# Reading a minibinder interface on a bacteriocin immunity protein

A tryptophan sits in a loop at one end of this binding site, beside helices that mix small alanines with long, charged arginines. The target is a bacteriocin immunity protein from Lacticaseibacillus camelliae, and its partner is a 65-residue minibinder. All structures and binding effects here are computed predictions, not experimental findings.

Target sequence: MMSKDKAPNLLQQVDQLLADDATPAKEVAILQSAKADLTKHVYEPRVAADLQRQLSPLAARGQLSSAGVHFLSWLAASYHGWGQRGMGMTEL

Starting binder: MTKSSEIAKLLKKIQKSIRDFIDYIINNNDDDDDRDRRIIDDLRKTLREISKALKKNDKIIKKEE

Every mutation is made in the binder, on the running best.

## Trial 1: Phe21Met

Phe21 lies in helix 1, with unknown partners because the starting design cannot be placed reliably on the target. Where does Phe21Met land relative to the running best?

On par, in the prediction, so Phe21 stays. The variant's placement is also uncertain, leaving no contacts to interpret.

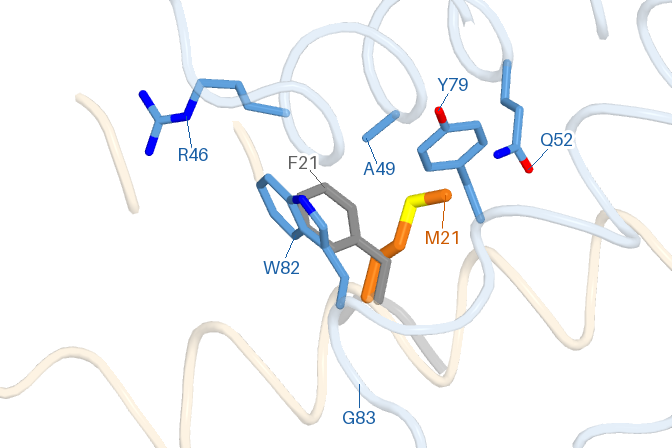
Phe21Met, with the old side chain gray, the new one orange, and target residues including Ala49 and Trp82 blue. Throughout, dashed lines are the polar contacts of just the one model drawn; some don't hold up in repeat predictions, and the text doesn't count them.

## Trial 2: Thr2Val and Ser17Ile

Thr2, in the opening loop, and Ser17, in helix 1, have no assignable contacts. What does making both hydrophobic do to binding?

It strengthens predicted binding, and both mutations carry forward. A defined pose appears, with Val2 against target Ser66 and Val69, and Ile17 against target Ala76 and His80. Nonpolar side chains are probably easier to bury here than hydroxyls, though neither mutation can take sole credit.

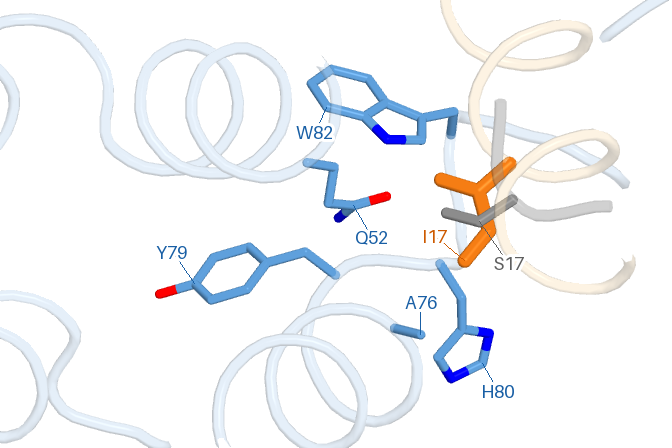
Ser17Ile with target Ala76, His80 and Trp82.

## Trial 3: Asp20Val and Ala53Thr

Asp20 in helix 1 grazes target Trp82, while Ala53 in helix 2 rests on target Ala60. How would these two mutations change the interaction?

They would be expected to weaken it, and neither is kept. The pose becomes uncertain. Threonine may crowd target Ala60, but the pair cannot show which change is responsible.

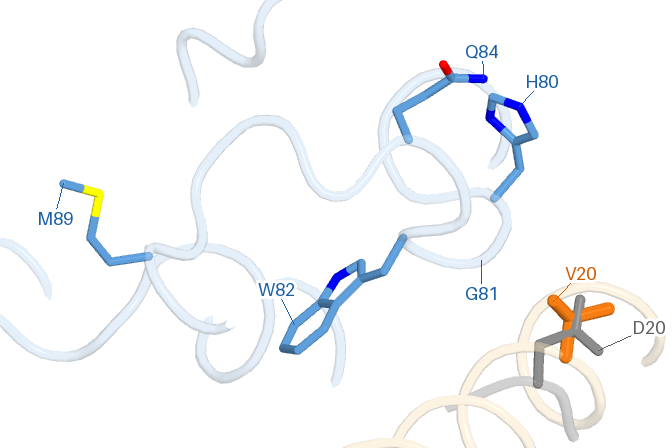
Asp20Val with target His80, Gly81 and Trp82.

## Trial 4: Asp20Val

Now Asp20, at the fringe of target Trp82, changes alone. Would you keep this variant or drop it?

Drop it; predicted binding suffers. Valine only brushes the same tryptophan, apparently giving up a charge for no extra packing. The pose survives, suggesting that Ala53Thr contributes to its loss in the previous trial.

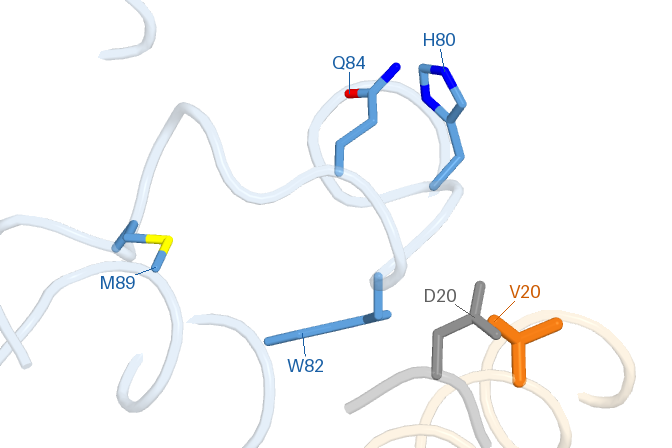
Asp20Val with target His80, Trp82 and Gln84.

## Trial 5: Leu10Phe and Tyr24Glu

In helix 1, Leu10 lies against target Leu72 and Ser73, and Tyr24 against target Trp82 and Met87. How does the double variant bind compared with the running best?

Far more weakly, by prediction, so it is discarded. No reliable pose remains. Phenylalanine may be too bulky, or glutamate a poor substitute for a ring beside tryptophan; the effects cannot be separated.

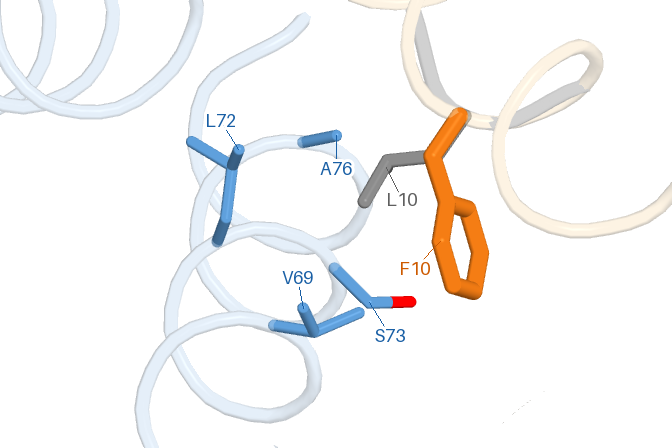
Leu10Phe, overlaid on the earlier design's pose, with target Leu72 and Ser73.

## Trial 6: Ile39Leu

Ile39 in helix 2 just reaches target Arg46. Where does Ile39Leu land relative to the running best?

Above it in the prediction, and Leu39 carries forward. It lightly touches target Arg46, Asp50 and Arg53. Moving the branch away from the backbone may improve its reach and favor the helix, though such faint contacts explain little.

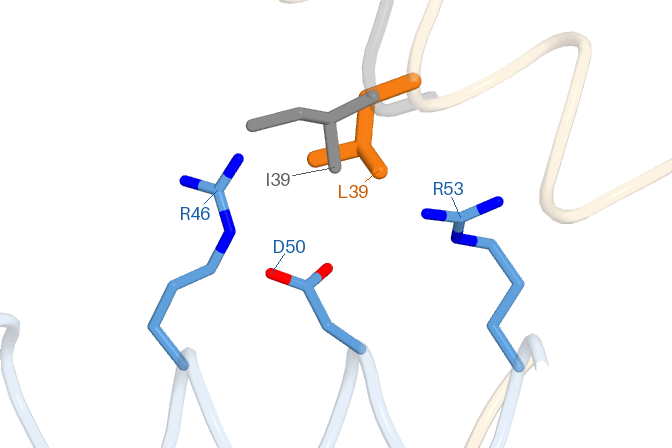
Ile39Leu with target Arg46, Asp50 and Arg53.

## Trial 7: Phe21Met

Phe21 now nestles among target Arg46, Ala49 and Trp82. What does Phe21Met do to binding in this setting?

It greatly weakens predicted binding, so Phe21 stays. Methionine retains only target Ala49, and binder Asp42 loses target Arg53. A flexible chain probably cannot fill the space as the broad ring does.

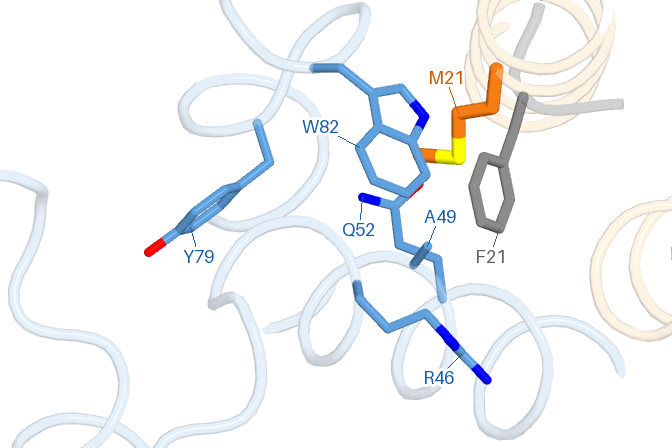
Phe21Met with target Arg46, Ala49 and Trp82.

## Trial 8: Leu11Tyr

Leu11 in helix 1 meets target Ser56 and Ala60. How would Leu11Tyr change the interaction?

It would be expected to weaken it sharply, and Leu11 remains. The variant has no dependable placement, perhaps because a long ring with a polar tip cannot fit so near the target helix.

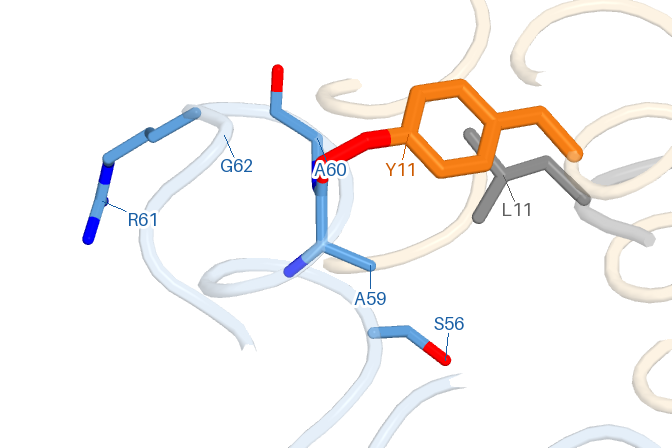
Leu11Tyr with target Ser56, Ala59 and Ala60.

## Trial 9: Ile17Val and Asp20Ser

Ile17 contacts target Ala76 and His80, and Asp20 skims target Trp82. Would you keep a variant that shortens both?

Drop it; predicted binding suffers badly. Val17 keeps the same partners, Ser20 has no lasting contact, and binder Asp42 loses target Arg53. Thinner packing or the lost charge could matter, but neither is isolated.

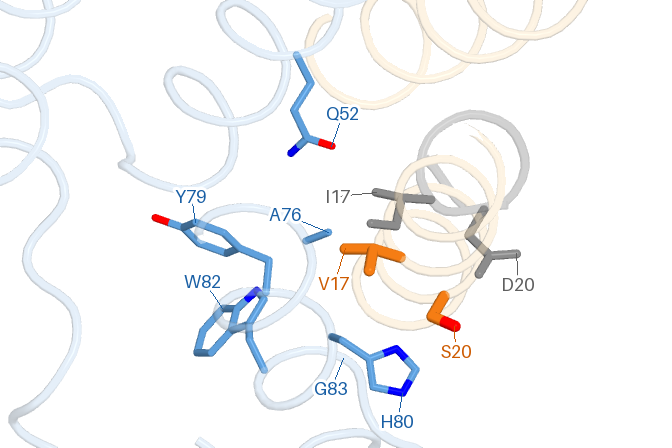
Ile17Val and Asp20Ser with target Ala76, His80 and Trp82.

## Trial 10: Ala53Lys

Binder Ala53 sets its methyl group against target Ala60. How does Ala53Lys bind compared with the running best?

Far more weakly in the prediction, so alanine stays. The pose is unresolved. Lysine may crowd the spot and repel nearby target Arg61; crowding would also fit the earlier variant containing threonine here.

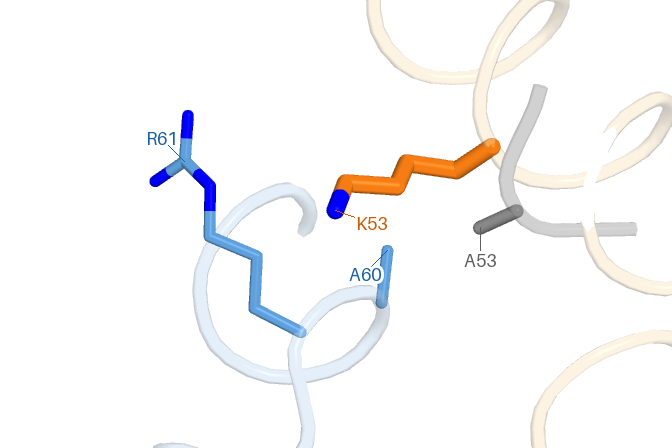
Ala53Lys with target Ala60 and Arg61.

## Trial 11: Ile14Leu

Ile14, midway along helix 1, leans on target Leu72. Where does Ile14Leu land relative to the running best?

Above it, as computed, and Leu14 is adopted. It reaches target Gln52 and Ala76 as well as Leu72. Its shape seems to fit well enough to offset two losses: binder Leu11 leaves target Ser56, and binder Asp42 leaves target Arg53.

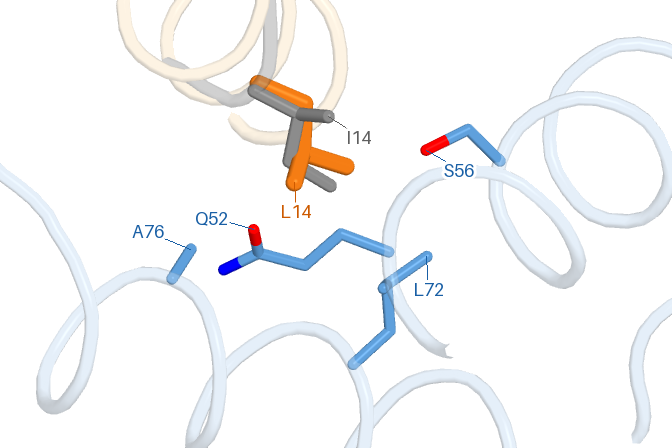
Ile14Leu with target Gln52, Leu72 and Ala76.

## Trial 12: Met1Ser

Met1, at the tip of the opening loop, has no persistent target contact. What does Met1Ser do to binding?

It strengthens predicted binding and carries forward. Serine finds no steady partner either, so contacts do not explain the gain. A small polar residue may simply suit an exposed end.

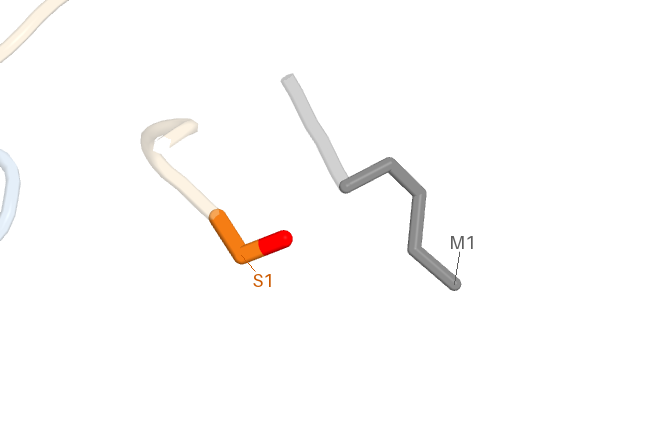
Met1Ser, with the old binder overlaid on the new pose and no target residue near enough to draw.

## Trial 13: Tyr24His

Tyr24 rests against target Trp82. How would histidine's smaller, more polar ring change the interaction?

It would be expected to weaken it greatly, so Tyr24 stays. His24 meets target Gly86 and Met87 instead. Contacts change along helix 1: Leu14 trades target Gln52 and Ala76 for Ser56, and Ile17 trades target His80 for Trp82. Tyrosine may therefore help align the whole helix.

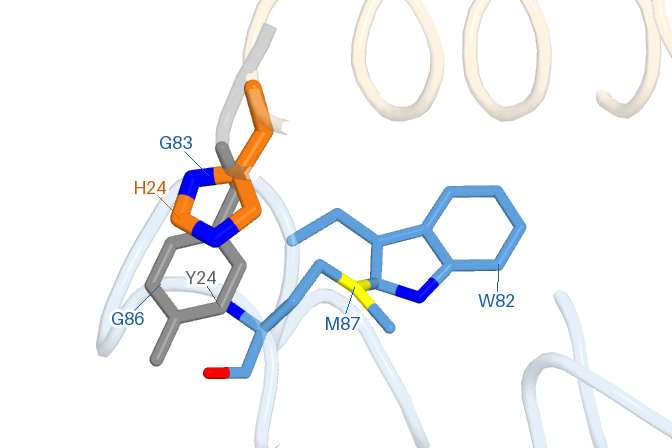
Tyr24His with target Trp82, Gly86 and Met87.

## Trial 14: Ile18Phe

Ile18 in helix 1 makes glancing contact with target Ser56. Would you keep Ile18Phe or drop it?

Either way; predicted binding hardly shifts, and the running best retains Ile18. The ring covers target Gln52, Arg53 and Ser56, and binder Tyr24 and Leu39 gain contacts. However, binder Leu14, Thr46 and Ile50 lose target Ala76, Arg53 and Ser56, respectively, so the gains and losses plausibly cancel.

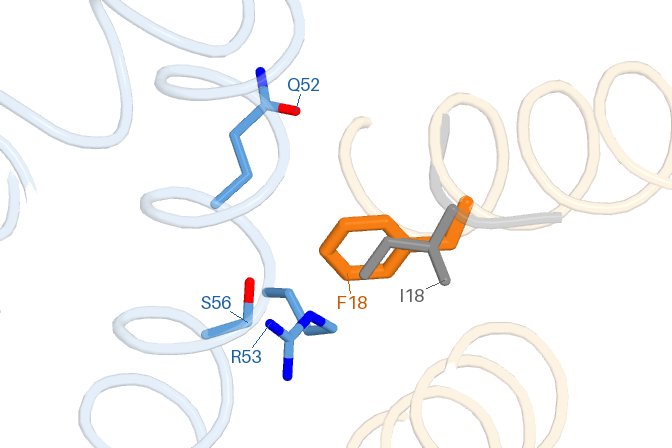
Ile18Phe with target Gln52, Arg53 and Ser56.

## Trial 15: Phe21Met

In the current running best, Phe21 touches target Ala49 and Trp82. How does Phe21Met bind by comparison?

More weakly, as modelled, and it is set aside. Methionine keeps both partners and adds target Gly81, but the binder shifts. Its Leu14 loses target Gln52 and Ala76, its Thr46 loses target Arg53, and its Lys45 approaches the like charge of target Arg61. The rigid ring probably steadies the pose.

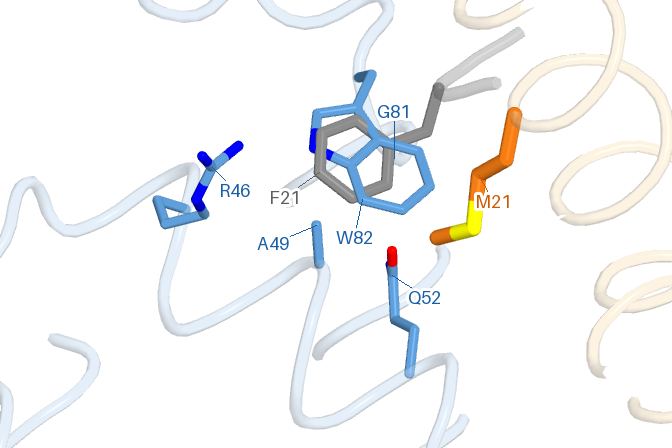
Phe21Met with target Ala49, Gly81 and Trp82.

## Trial 16: Leu39Ile

Leu39 only brushes target Arg46, Asp50 and Arg53. Where does a return to isoleucine land relative to the running best?

Far below it in the prediction, so Leu39 remains. The binder can no longer be placed reliably. Together with trial 6, this suggests that branching matters here despite the light contact.

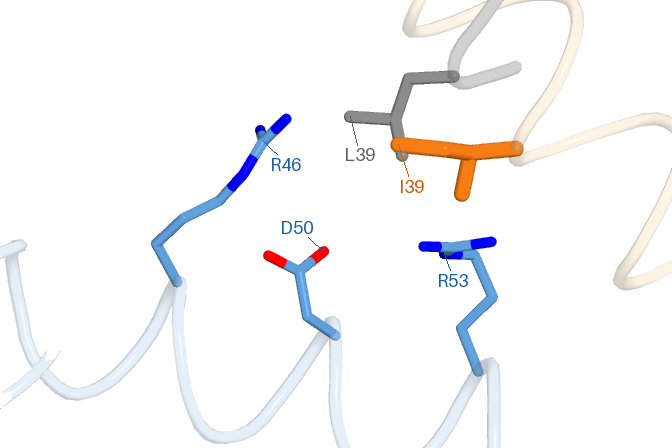
Leu39Ile with target Arg46, Asp50 and Arg53.

## Trial 17: Ile18Phe and Phe21Met

Ile18 grazes target Ser56, while Phe21 sits against target Ala49 and Trp82. What does changing both do to binding?

It weakens predicted binding, and neither is kept. Phe18 covers target Gln52, Arg53 and Ser56, and Met21 meets target Ala49, Gly81 and Trp82, while binder Leu14, Thr46 and Ile50 lose contacts. Given the single mutations in trials 14 and 15, Phe21Met is the likelier cause.

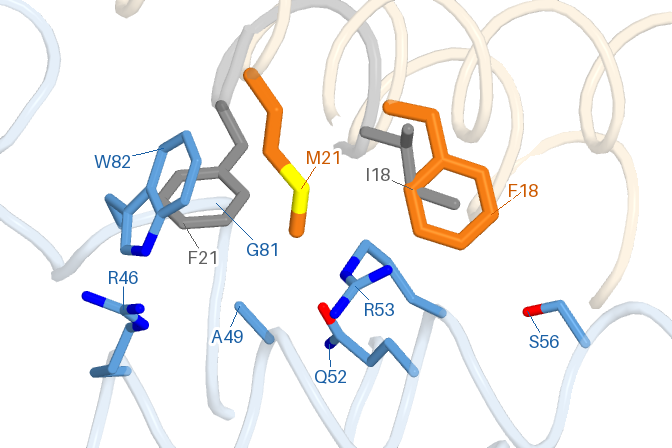
Ile18Phe and Phe21Met with target Ala49, Gln52, Arg53 and Trp82.

## What this target wants from a binder

The overall best carries Met1Ser, Thr2Val, Ile14Leu, Ser17Ile and Ile39Leu. It is predicted to bind far better than the start, with a confidently modelled interface.

Final binder: SVKSSEIAKLLKKLQKIIRDFIDYIINNNDDDDDRDRRLIDDLRKTLREISKALKKNDKIIKKEE

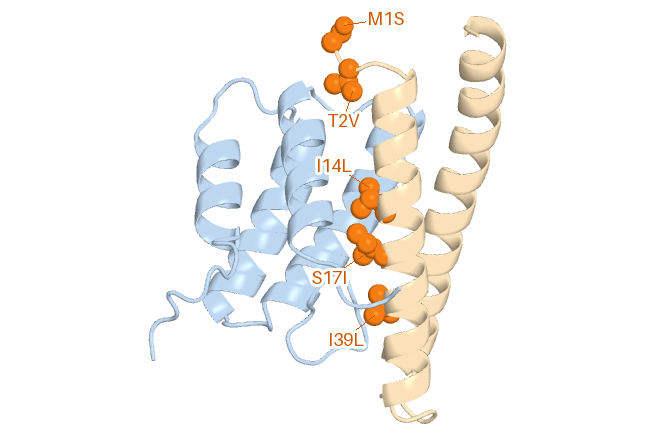
The final complex, with the target pale blue, the binder pale orange, and side chains that differ from the start as orange spheres.

The predictions favor an aliphatic stripe ending in aromatic rings. Binder Val2 and Ile7 cover target Val69; binder Leu10, Leu14 and Ile17 follow target Leu72, Ala76 and His80; and binder Phe21 and Tyr24 meet target Trp82. Against target Ala60, they favor leucine at binder position 11 and a small alanine at 53.

Along helix 2, leucine is preferred to isoleucine at 39. Binder Leu43 and Thr46 lie against target Arg53, with Thr46 hydrogen-bonding to its backbone; binder Ile50 meets target Ser56; and binder Glu49 forms a salt bridge with target Arg61. These four binder positions are untested by mutation.

The predictions argue against tyrosine at binder position 11, valine for Asp20, methionine at 21, histidine at 24 and lysine at 53. They favor side chains shaped to fit without displacing their neighbors' contacts.